Interviewer: The target is a Bacteroidota ribosomal-protein-alanine N-acetyltransferase: MLSPNFNPFPVLVTERLILRRFTRDDAADLFEMRSNETVMQYIHRPINKTIDDAIALIDVIEDLLGKNDGITWCICLKNNDKYIGSIGFWRIEKDSHRAEIGYLLNPAYQGQGLMQEAITAAIDYGFNVMKLHSIGAYVSPGNFASIKLLLKNNFVQEAYFKEDHLYNGRFEDTMVYSLLTQT

The starting binder is an antibody Fv: VH: QVQLQQSGPRLVRPSQTLSLTCAISGDSVRARNRWWSWIRQSPSRGLEWLGRTEFTMDGLNYYAVSVKSRITVNPDTSRNQFTLQLNSVTPEDTALYYCARIGSRRRELTALAYWGQGTLVTVSS VL: QSALTQPASVSGSPGQSITISCTGTSSVDIRDSFISWYQQHPDKAPKVLLYDVSNRPSGVSSRFSGSKSGNTASLTISGLQAEDQADYHCSSLTPNYLWVFGGGTKLTVL

Structure prediction before any mutation:
């Protein structure tokens, strides 16, 4: 059985980014992202309405972290600590050595390879530190940007589920992508 | 076969916290597209949905307005169960409590398809 | 009171058909909602009879059928049998993913 340990918190550093722990001081920046309809269009969760919604999300992230049941990094620019998005593993299947990856990027910072930097670091951590066997991603078919990122990182589509979840009064499809660890 | 087995005290004193547990077999509390609910039933109010949890990074929980200030529903992945906590109970919280899960696929997701056996909880001194 | 309106009781004789209504209120509109129906015998947990208005789970008799017109959903039981004597509950899954229940209907088979 997989036994990840996120204490001390694993800060990741890339060429342009620091992937750090959330604190409640991040609530305003997180709220700006999660109240934005364009940002949230493929995230099947209610739009944040108040800053208290963002604080509640940070508290959930911290609870999962403390139980070693999930980890979410705050993606920040190295030079000014500007919050630009998040990336993490939250559905950790310890018996199967598998985790689900998810990510969110501020639209103002798209098209600059920043999420590619972040996902490279997260994948490396997942395979080499957490000792995952596989990483899964679950994507709406219309989320072309996410699909392109996954394909660029050698994820392989393994399933297409028709009408497998209910959101906003609609039954929606899910594509499943997986990345296996190297021997 | 999915089975839900409830446990918890049957008598709780006023102002205390009512705590119930629903153990899951044949499924996982952290499985995708699973909504785990608590419902209660009393002669005066009939069936009343109280709240639900889904295992996500958001910890997305929904609660009925009538109990929202006093209720917590949490998954417990280590024991493959989920819990109800209802704070500051009064005799009006006396009811038969059920846990339940939604159906498995497609349109079945819109109904509470699996139910626990029920736990009658009395709130009195 | 209840978010959805059901008759408190209905009765029928063996072999008859009966219909139980479930109507949205001013606070709960069911026109675009998912409606489910549950049968509950004494001392038993509710059992789903119908989901999404008219769909029967495996093992539920075709004597149970459902419909919705406007803000009213209906459960029809044809060929009434003694074992159909039970409480019947409707529920709506609201657009914000909360369940609300009707007040329930006691069916008596005479």
């Amino acid at each position: 059985m997989l036994s990840p340990n996120f204490n001390p918190f694993p800060v990741l550093v890339t060429e342009r980014l620091i992937l750090r722990r959330f604190t409640r001081d991040d609530a305003a920046d997180l709220f700006e992202m999660r109240s934005n309809e364009t940002v949230m269009q493929y995230i099947h969760r209610p739009i944040n309405k108040t800053i208290d919604d963002a604080i509640a999300l940070i508290d959930v992230i911290e609870d999962l972290l403390g139980k070693n049941d999930g980890i979410t990094w705050c993606i920040c620019l190295k030079n000014n600590d500007k919050y630009i998005g998040s990336i993490g593993f939250w559905r950790i299947e310890k018996d199967s050595h598998r985790a689900e990856i998810g990510y969110l990027l501020n639209p103002a910072y798209q098209g600059q390879g920043l999420m590619q930097e972040a996902i490279t670091a997260a994948i490396d951590y997942g395979f080499n530190v957490m000792k995952l066997h596989s990483i899964g991603a679950y994507v709406s078919p219309g989320n072309f940007a996410s699909i392109k990122l996954l394909l660029k990182n050698n994820f392989v589509q393994e399933a297409y589920f028709k009408e497998d979840h209910l959101y906003n009064g609609r039954f929606e499809d899910t594509m499943v992508y997986s990345l296996l660890t190297q021997t | 076969q999915v089975q839900l087995q409830q446990s918890g005290p049957r008598l709780v004193r006023p102002s205390q916290t009512l705590s119930l547990t629903c153990a899951i077999s044949g499924d996982s509390v952290r499985a995708r597209n699973r909504w785990w609910s608590w419902i209660r039933q009393s002669p005066s109010r009939g069936l009343e949905w109280l709240g639900r949890t889904e295992f996500t990074m958001d910890g997305l929980n929904y609660y009925a307005v009538s109990v929202k200030s006093r209720i917590t529903v949490n998954p417990d992945t280590s024991r493959n169960q989920f819990t109800l906590q209802l704070n500051s109970v009064t005799p009006e919280d006396t009811a038969l409590y059920y846990c339940a899960r939604i159906g498995s696929r497609r349109r079945e997701l819109t109904a509470l398809a699996y139910w626990g056996q029920g736990t009658l909880v009395t709130v009195s001194s | 009171q209840s978010a959805l309106t059901q008759p408190a009781s209905v009765s029928g004789s063996p072999g008859q058909s009966i219909t139980i209504s479930c109507t949205g209120t001013s606070s709960v509109d069911i026109r675009d909602s998912f409606i489910s129906w549950y049968q509950q015998h004494p001392d038993k947990a509710p059992k789903v009879l119908l989901y999404d208005v008219s769909n029967r789970p495996s093992g539920v008799s075709s004597r149970f059928s459902g419909s919705k017109s406007g803000n009213t959903a209906s459960l029809t039981i044809s060929g009434l049998q003694a074992e159909d004597q039970a409480d019947y509950h409707c529920s709506s899954l609201t657009p914000n993913y909360l369940w609300v229940f009707g007040g329930g209907t006691k069916l008596t088979v005479l």

What does the site look like?

Designer: One part mixes hydrophobic I61, L64 and W90 with charged R45, R91 and E100. Another runs from K162 to F171 and includes L166 and Y167. Those are target residues; antibody residues carry HC or LC for the heavy or light chain, each numbered sequentially. However plausible, the structures and binding effects here are all computed, not measured.

Interviewer: What happens with HC T110->I + LC Y97->F?

Designer: These residues sit in CDR-H3 and CDR-L3, with unknown contacts because the starting antibody cannot be placed reliably on the target. The candidate comes out behind in the prediction. Both mutations remove a hydroxyl, but placement stays uncertain, so no contact explains the result.

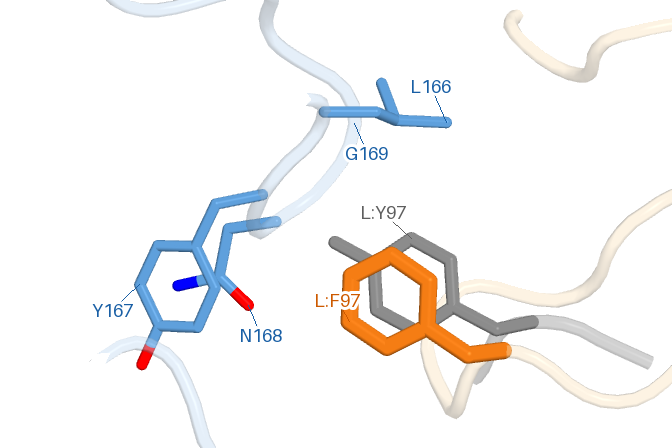
LC Y97->F, with the old side chain gray, the new one orange and target L166, Y167, N168 and G169 blue. Each close-up shows one of several predicted models, with close polar atoms joined by dashes; the text follows the consensus of the predictions, so the two can differ.

Interviewer: And HC R32->N + LC Y97->Q?

Designer: HC R32, in CDR-H1, has no assignable partners yet either. The calculation disfavors this pair relative to the start. The amide side chains yield no settled binding mode, and their effects cannot be separated.

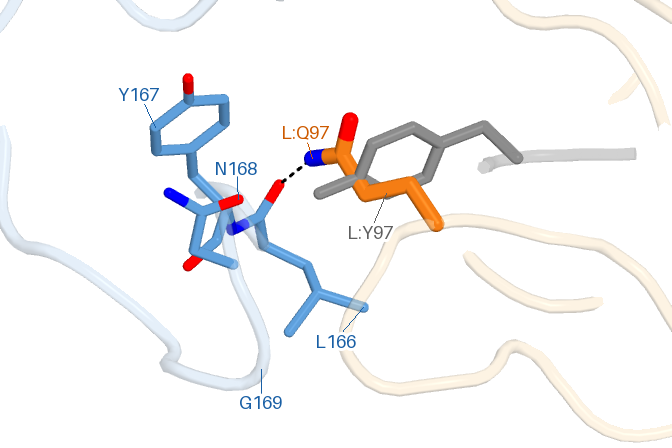
LC Y97->Q beside target L166, Y167, N168 and G169.

Interviewer: What about HC M57->Q + HC G59->W?

Designer: Both lie in CDR-H2, again without known contacts. Together they are predicted to impair binding. The loop gains polarity at one position and bulk at the other, but there is no dependable structure to show why that matters.

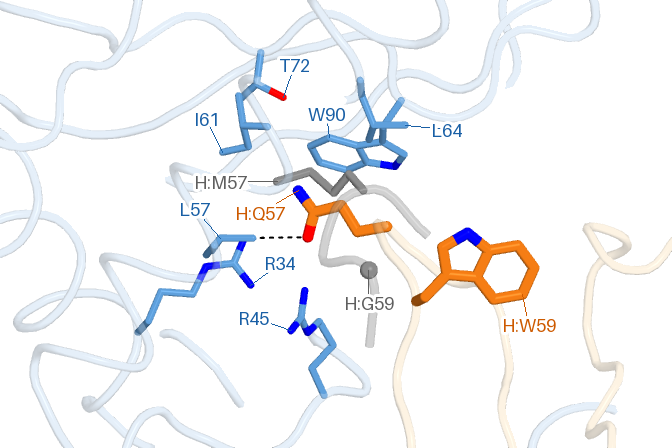
HC M57->Q + HC G59->W near target R45, I61, L64 and W90.

Interviewer: How does HC R32->D + HC D58->H fare?

Designer: It reverses a charge in CDR-H1 and removes an acid from CDR-H2, where partners remain undefined. This candidate is expected to be a weaker binder. Its position on the target is also unresolved, and the start remains the working design.

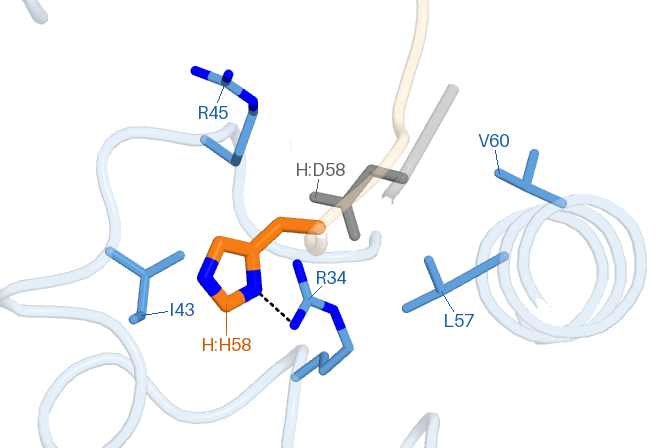
HC D58->H near target R34, I43 and R45.

Interviewer: What does HC F55->Y do?

Designer: It adds a hydroxyl to a CDR-H2 ring with no established contacts. The mutation is predicted to improve binding and enters the working design. The antibody now takes a defined position, with the tyrosine against target L64, W90 and R91. Tyrosine may suit this mixed patch by offering a ring to nonpolar surfaces and a polar tip to their surroundings.

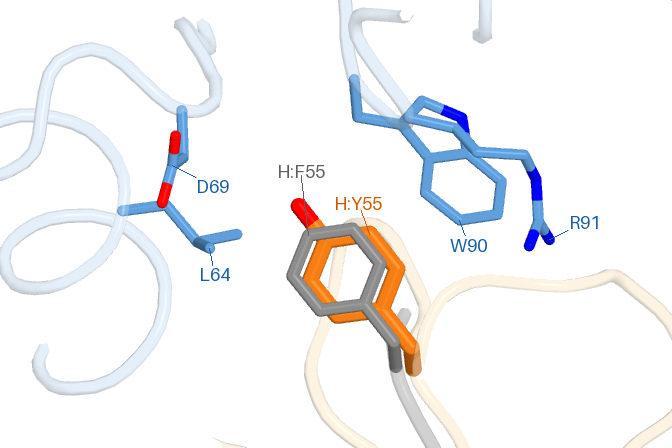
HC F55->Y among target L64, D69, W90 and R91.

Interviewer: From there, what about HC R30->N + HC L60->N?

Designer: HC R30, in CDR-H1, makes a backbone hydrogen bond to target R91 and also bonds to the I92 backbone. HC L60, in CDR-H2, rests against target R45 and P46. The pair is favored by the calculation, and both are kept.

The asparagines retain the R91 and R45 contacts but lose I92 and P46. Elsewhere, HC A31 loses its backbone bond to R91 and HC T56 leaves W90, while HC E54 gains a salt bridge to R45. That bridge may outweigh the losses, though neither mutation can be credited alone.

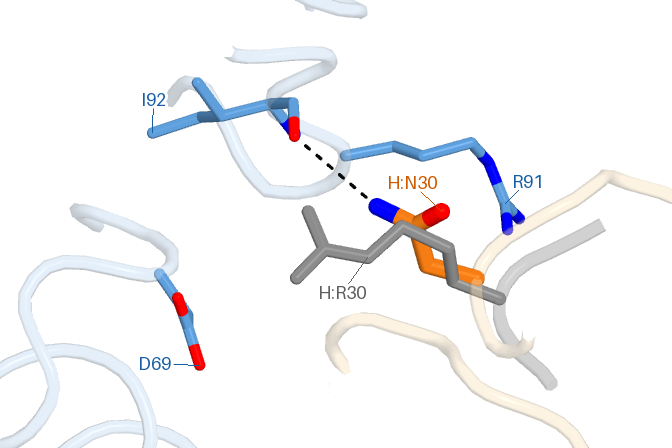
HC R30->N beside target D69, R91 and I92.

Interviewer: And HC R106->M?

Designer: This CDR-H3 arginine lies against target E163. Methionine is predicted to destabilize the complex greatly, and the antibody no longer has a clear placement. A nonpolar side chain probably makes a poor neighbor for the glutamate.

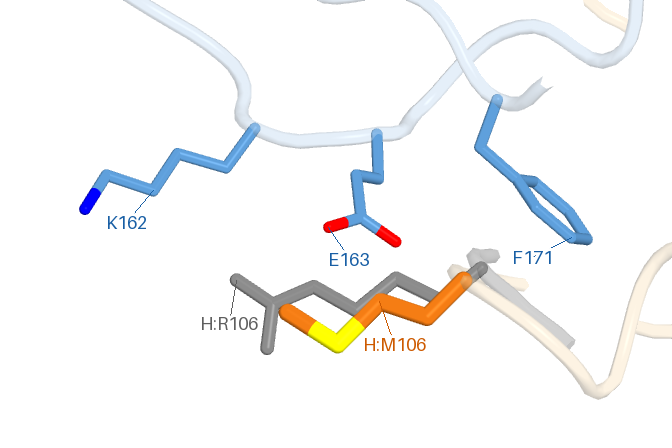
HC R106->M near target K162, E163 and F171.

Interviewer: What happens with HC M57->F?

Designer: The CDR-H2 methionine now nestles against target I61 and W90. Phenylalanine comes out far behind in the prediction, with no trustworthy binding mode. Both residues are hydrophobic, so shape is the likely issue: a flexible chain can fit where a rigid ring cannot.

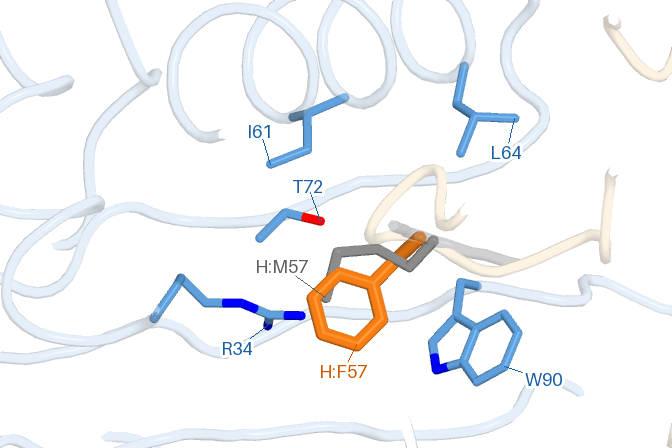
HC M57->F among target I61, L64, T72 and W90.

Interviewer: How about HC R32->S?

Designer: In the working design, this arginine forms a salt bridge with target E100 and lies along Y138 and R91, despite R91's matching charge. Serine is strongly disfavored by the calculation. The complex becomes ill defined, plausibly because serine supplies neither the reach nor the charge.

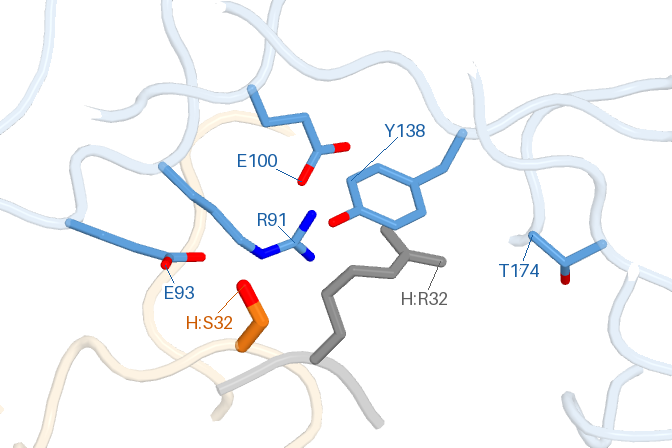
HC R32->S near target R91, E100 and Y138.

Interviewer: What does HC R106->Q do?

Designer: It replaces the arginine beside target E163 with a neutral amide. The candidate is expected to bind more weakly than the working design. Glutamine only grazes K162, E163 and F171. Its cost is smaller than methionine's, suggesting that polarity helps here and a positive charge helps more.

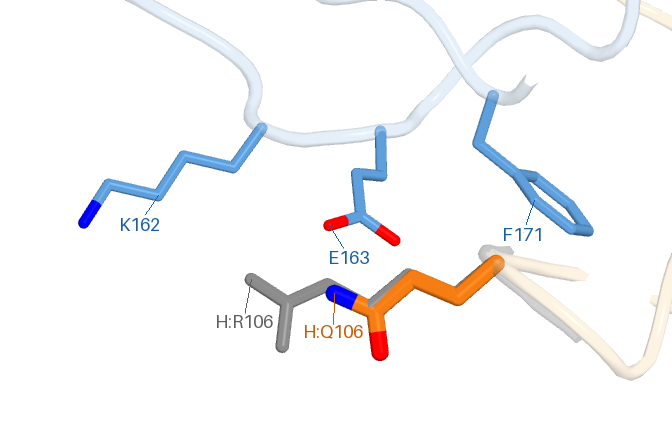
HC R106->Q beside target K162, E163 and F171.

Interviewer: And HC E54->H + LC P95->N?

Designer: HC E54, in CDR-H2, holds the salt bridge to target R45, while LC P95, in CDR-L3, has no consistent partner. The pair is predicted to impair binding severely, and no reliable arrangement emerges. Losing the bridge could be responsible, as could loosening the loop by removing proline.

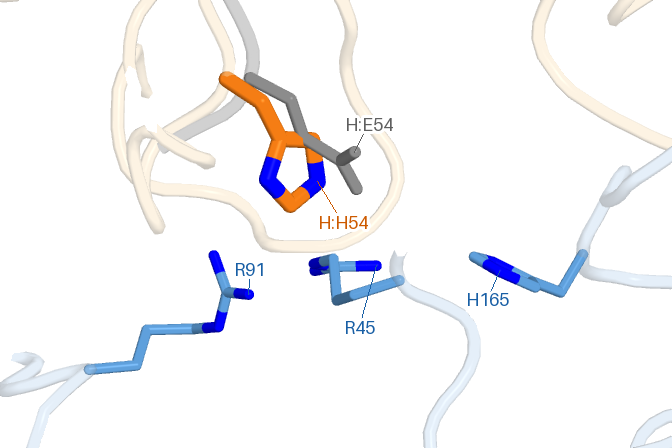
HC E54->H, overlaid on the earlier design's pose, with target R45, R91 and H165.

Interviewer: What about HC N30->Y?

Designer: This CDR-H1 asparagine makes a backbone hydrogen bond to target R91. The calculation disfavors tyrosine. That bond survives and HC N60 gains contact with P46, but HC E54 loses its bridge to R45 and HC R106 leaves E163. The larger ring may shift how the other loops sit.

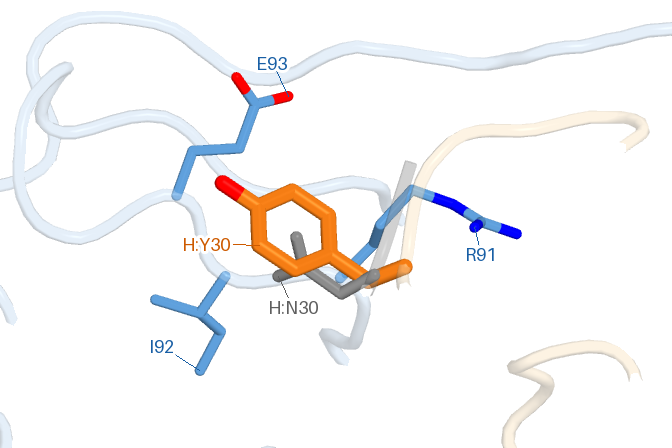
HC N30->Y beside target R91, I92 and E93.

Interviewer: How does LC P95->Y fare?

Designer: The proline has no lasting contact with the target. Tyrosine comes out about level in the prediction, so the working design keeps proline. The ring just brushes target N168, while HC T56 regains W90 and HC Y55 loses a hydrogen bond to the D69 backbone. These changes may cancel out.

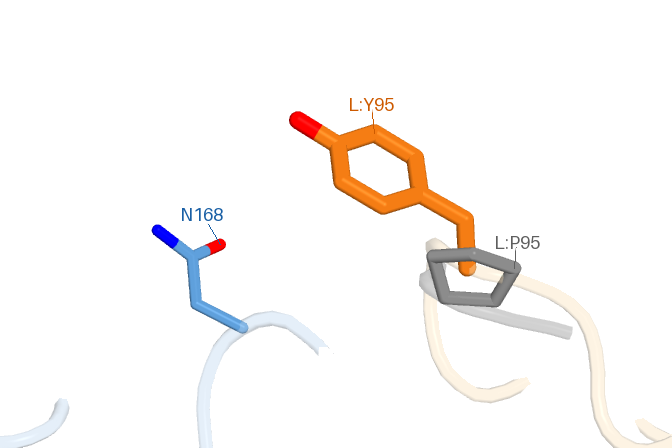
LC P95->Y near target N168.

Interviewer: And HC R32->V?

Designer: This is the arginine that pairs with target E100 and leans on R91 and Y138. With valine, the antibody is expected to be a much weaker binder, and its placement becomes uncertain. Like serine, valine is uncharged and probably too short to cover that surface.

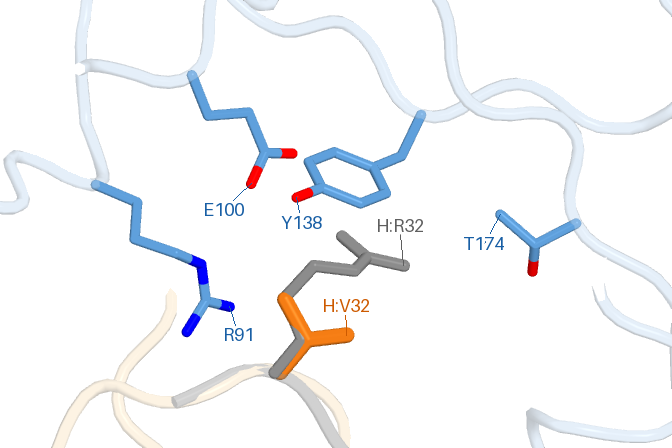
HC R32->V near target R91, E100, Y138 and T174.

Interviewer: What happens with LC Y97->D?

Designer: The CDR-L3 tyrosine touches target Y167 and hydrogen-bonds to the N168 backbone. Aspartate comes out far ahead in the prediction and joins the working design. It keeps both contacts and adds a bond to the G169 backbone. Meanwhile, HC W35 gains contact with L166, and HC M57 with L64. A compact carboxylate is well suited to accepting bonds from backbone amides, and it may let the whole antibody settle closer.

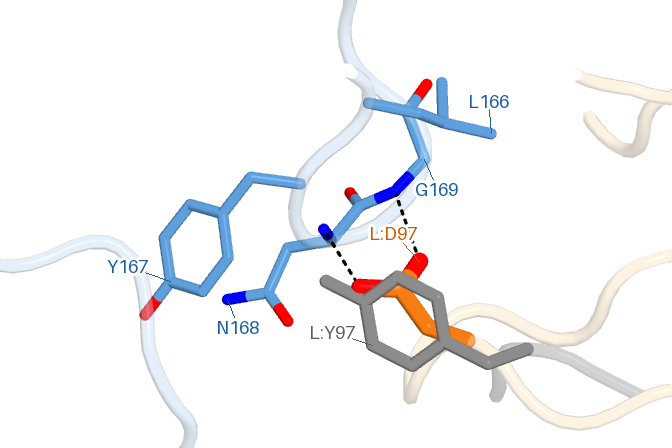
LC Y97->D beside target L166, Y167, N168 and G169.

Interviewer: What about HC R107->G + LC D97->W?

Designer: HC R107, in CDR-H3, rests on target F171, and LC D97 holds the stretch from Y167 to G169. The combination is predicted to destabilize the complex sharply, leaving no well-defined arrangement. Glycine removes a side chain and tryptophan replaces a small hydrogen-bond acceptor with a bulky ring, so either or both could be responsible.

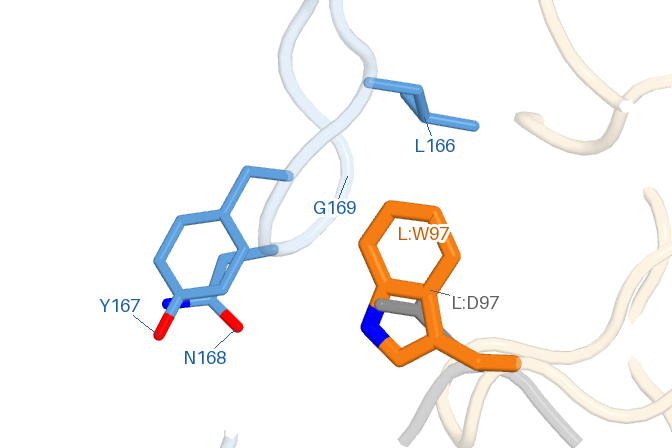
LC D97->W beside target L166, Y167, N168 and G169.

Interviewer: And HC R32->M?

Designer: The arginine still bridges to target E100 and lies against R91 and Y138. Methionine is predicted to impair binding, so arginine stays. The new side chain retains R91 and Y138 but loses the salt bridge, and HC M57 slips off L64. Length seems to preserve the packing, while pairing with E100 appears worth the repulsion from R91. The penalty is milder than for serine or valine, though those candidates lack LC D97.

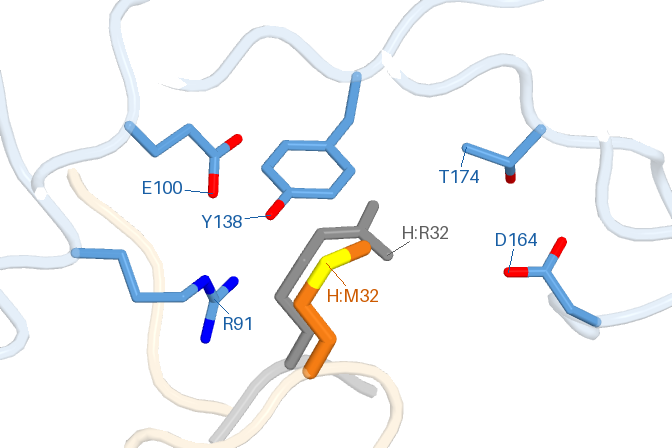
HC R32->M near target R91, E100, Y138 and D164.

Interviewer: Which design leads overall?

Designer: The one carrying HC R30->N + HC F55->Y + HC L60->N + LC Y97->D. It is expected to be a much stronger binder than the start, with moderate confidence in the modelled interface.

Its sequence is: VH: QVQLQQSGPRLVRPSQTLSLTCAISGDSVNARNRWWSWIRQSPSRGLEWLGRTEYTMDGNNYYAVSVKSRITVNPDTSRNQFTLQLNSVTPEDTALYYCARIGSRRRELTALAYWGQGTLVTVSS VL: QSALTQPASVSGSPGQSITISCTGTSSVDIRDSFISWYQQHPDKAPKVLLYDVSNRPSGVSSRFSGSKSGNTASLTISGLQAEDQADYHCSSLTPNDLWVFGGGTKLTVL

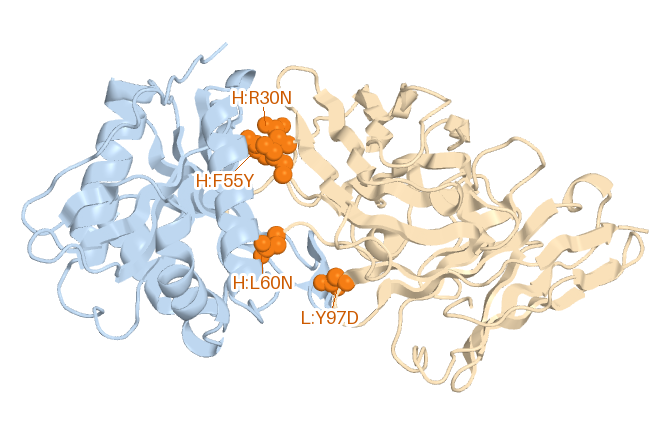
The whole final complex, with the target pale blue, the binder pale orange and side chains that differ from the start as orange spheres.

Interviewer: So what does this target want from a binder?

Designer: The predictions favor tyrosine at HC 55, beside target L64 and R91, and a small hydrogen-bond acceptor, aspartate, at LC 97 for the N168 and G169 backbone. They favor long, positive arginine at HC 32 to reach E100 and Y138, and flexible, hydrophobic methionine at HC 57 against L64 and W90. Arginine is also preferred at HC 106, although it is not a clear contact in the final model. The asparagines at HC 30 and HC 60 are supported as a pair.

Other modelled contacts have no single-mutation test. HC D58 forms a salt bridge with R45, HC N33 hydrogen-bonds to D164, framework HC T77 bonds to D69, and HC W35 covers L166. HC R107, HC L109, HC T110 and LC F34 gather around F171.

The predictions argue against short or uncharged replacements at HC 32, neutral ones at HC 106, and aromatic rings at HC 30 or HC 57. Paired mutations also suggest caution about removing HC E54, HC R107 or LC D97.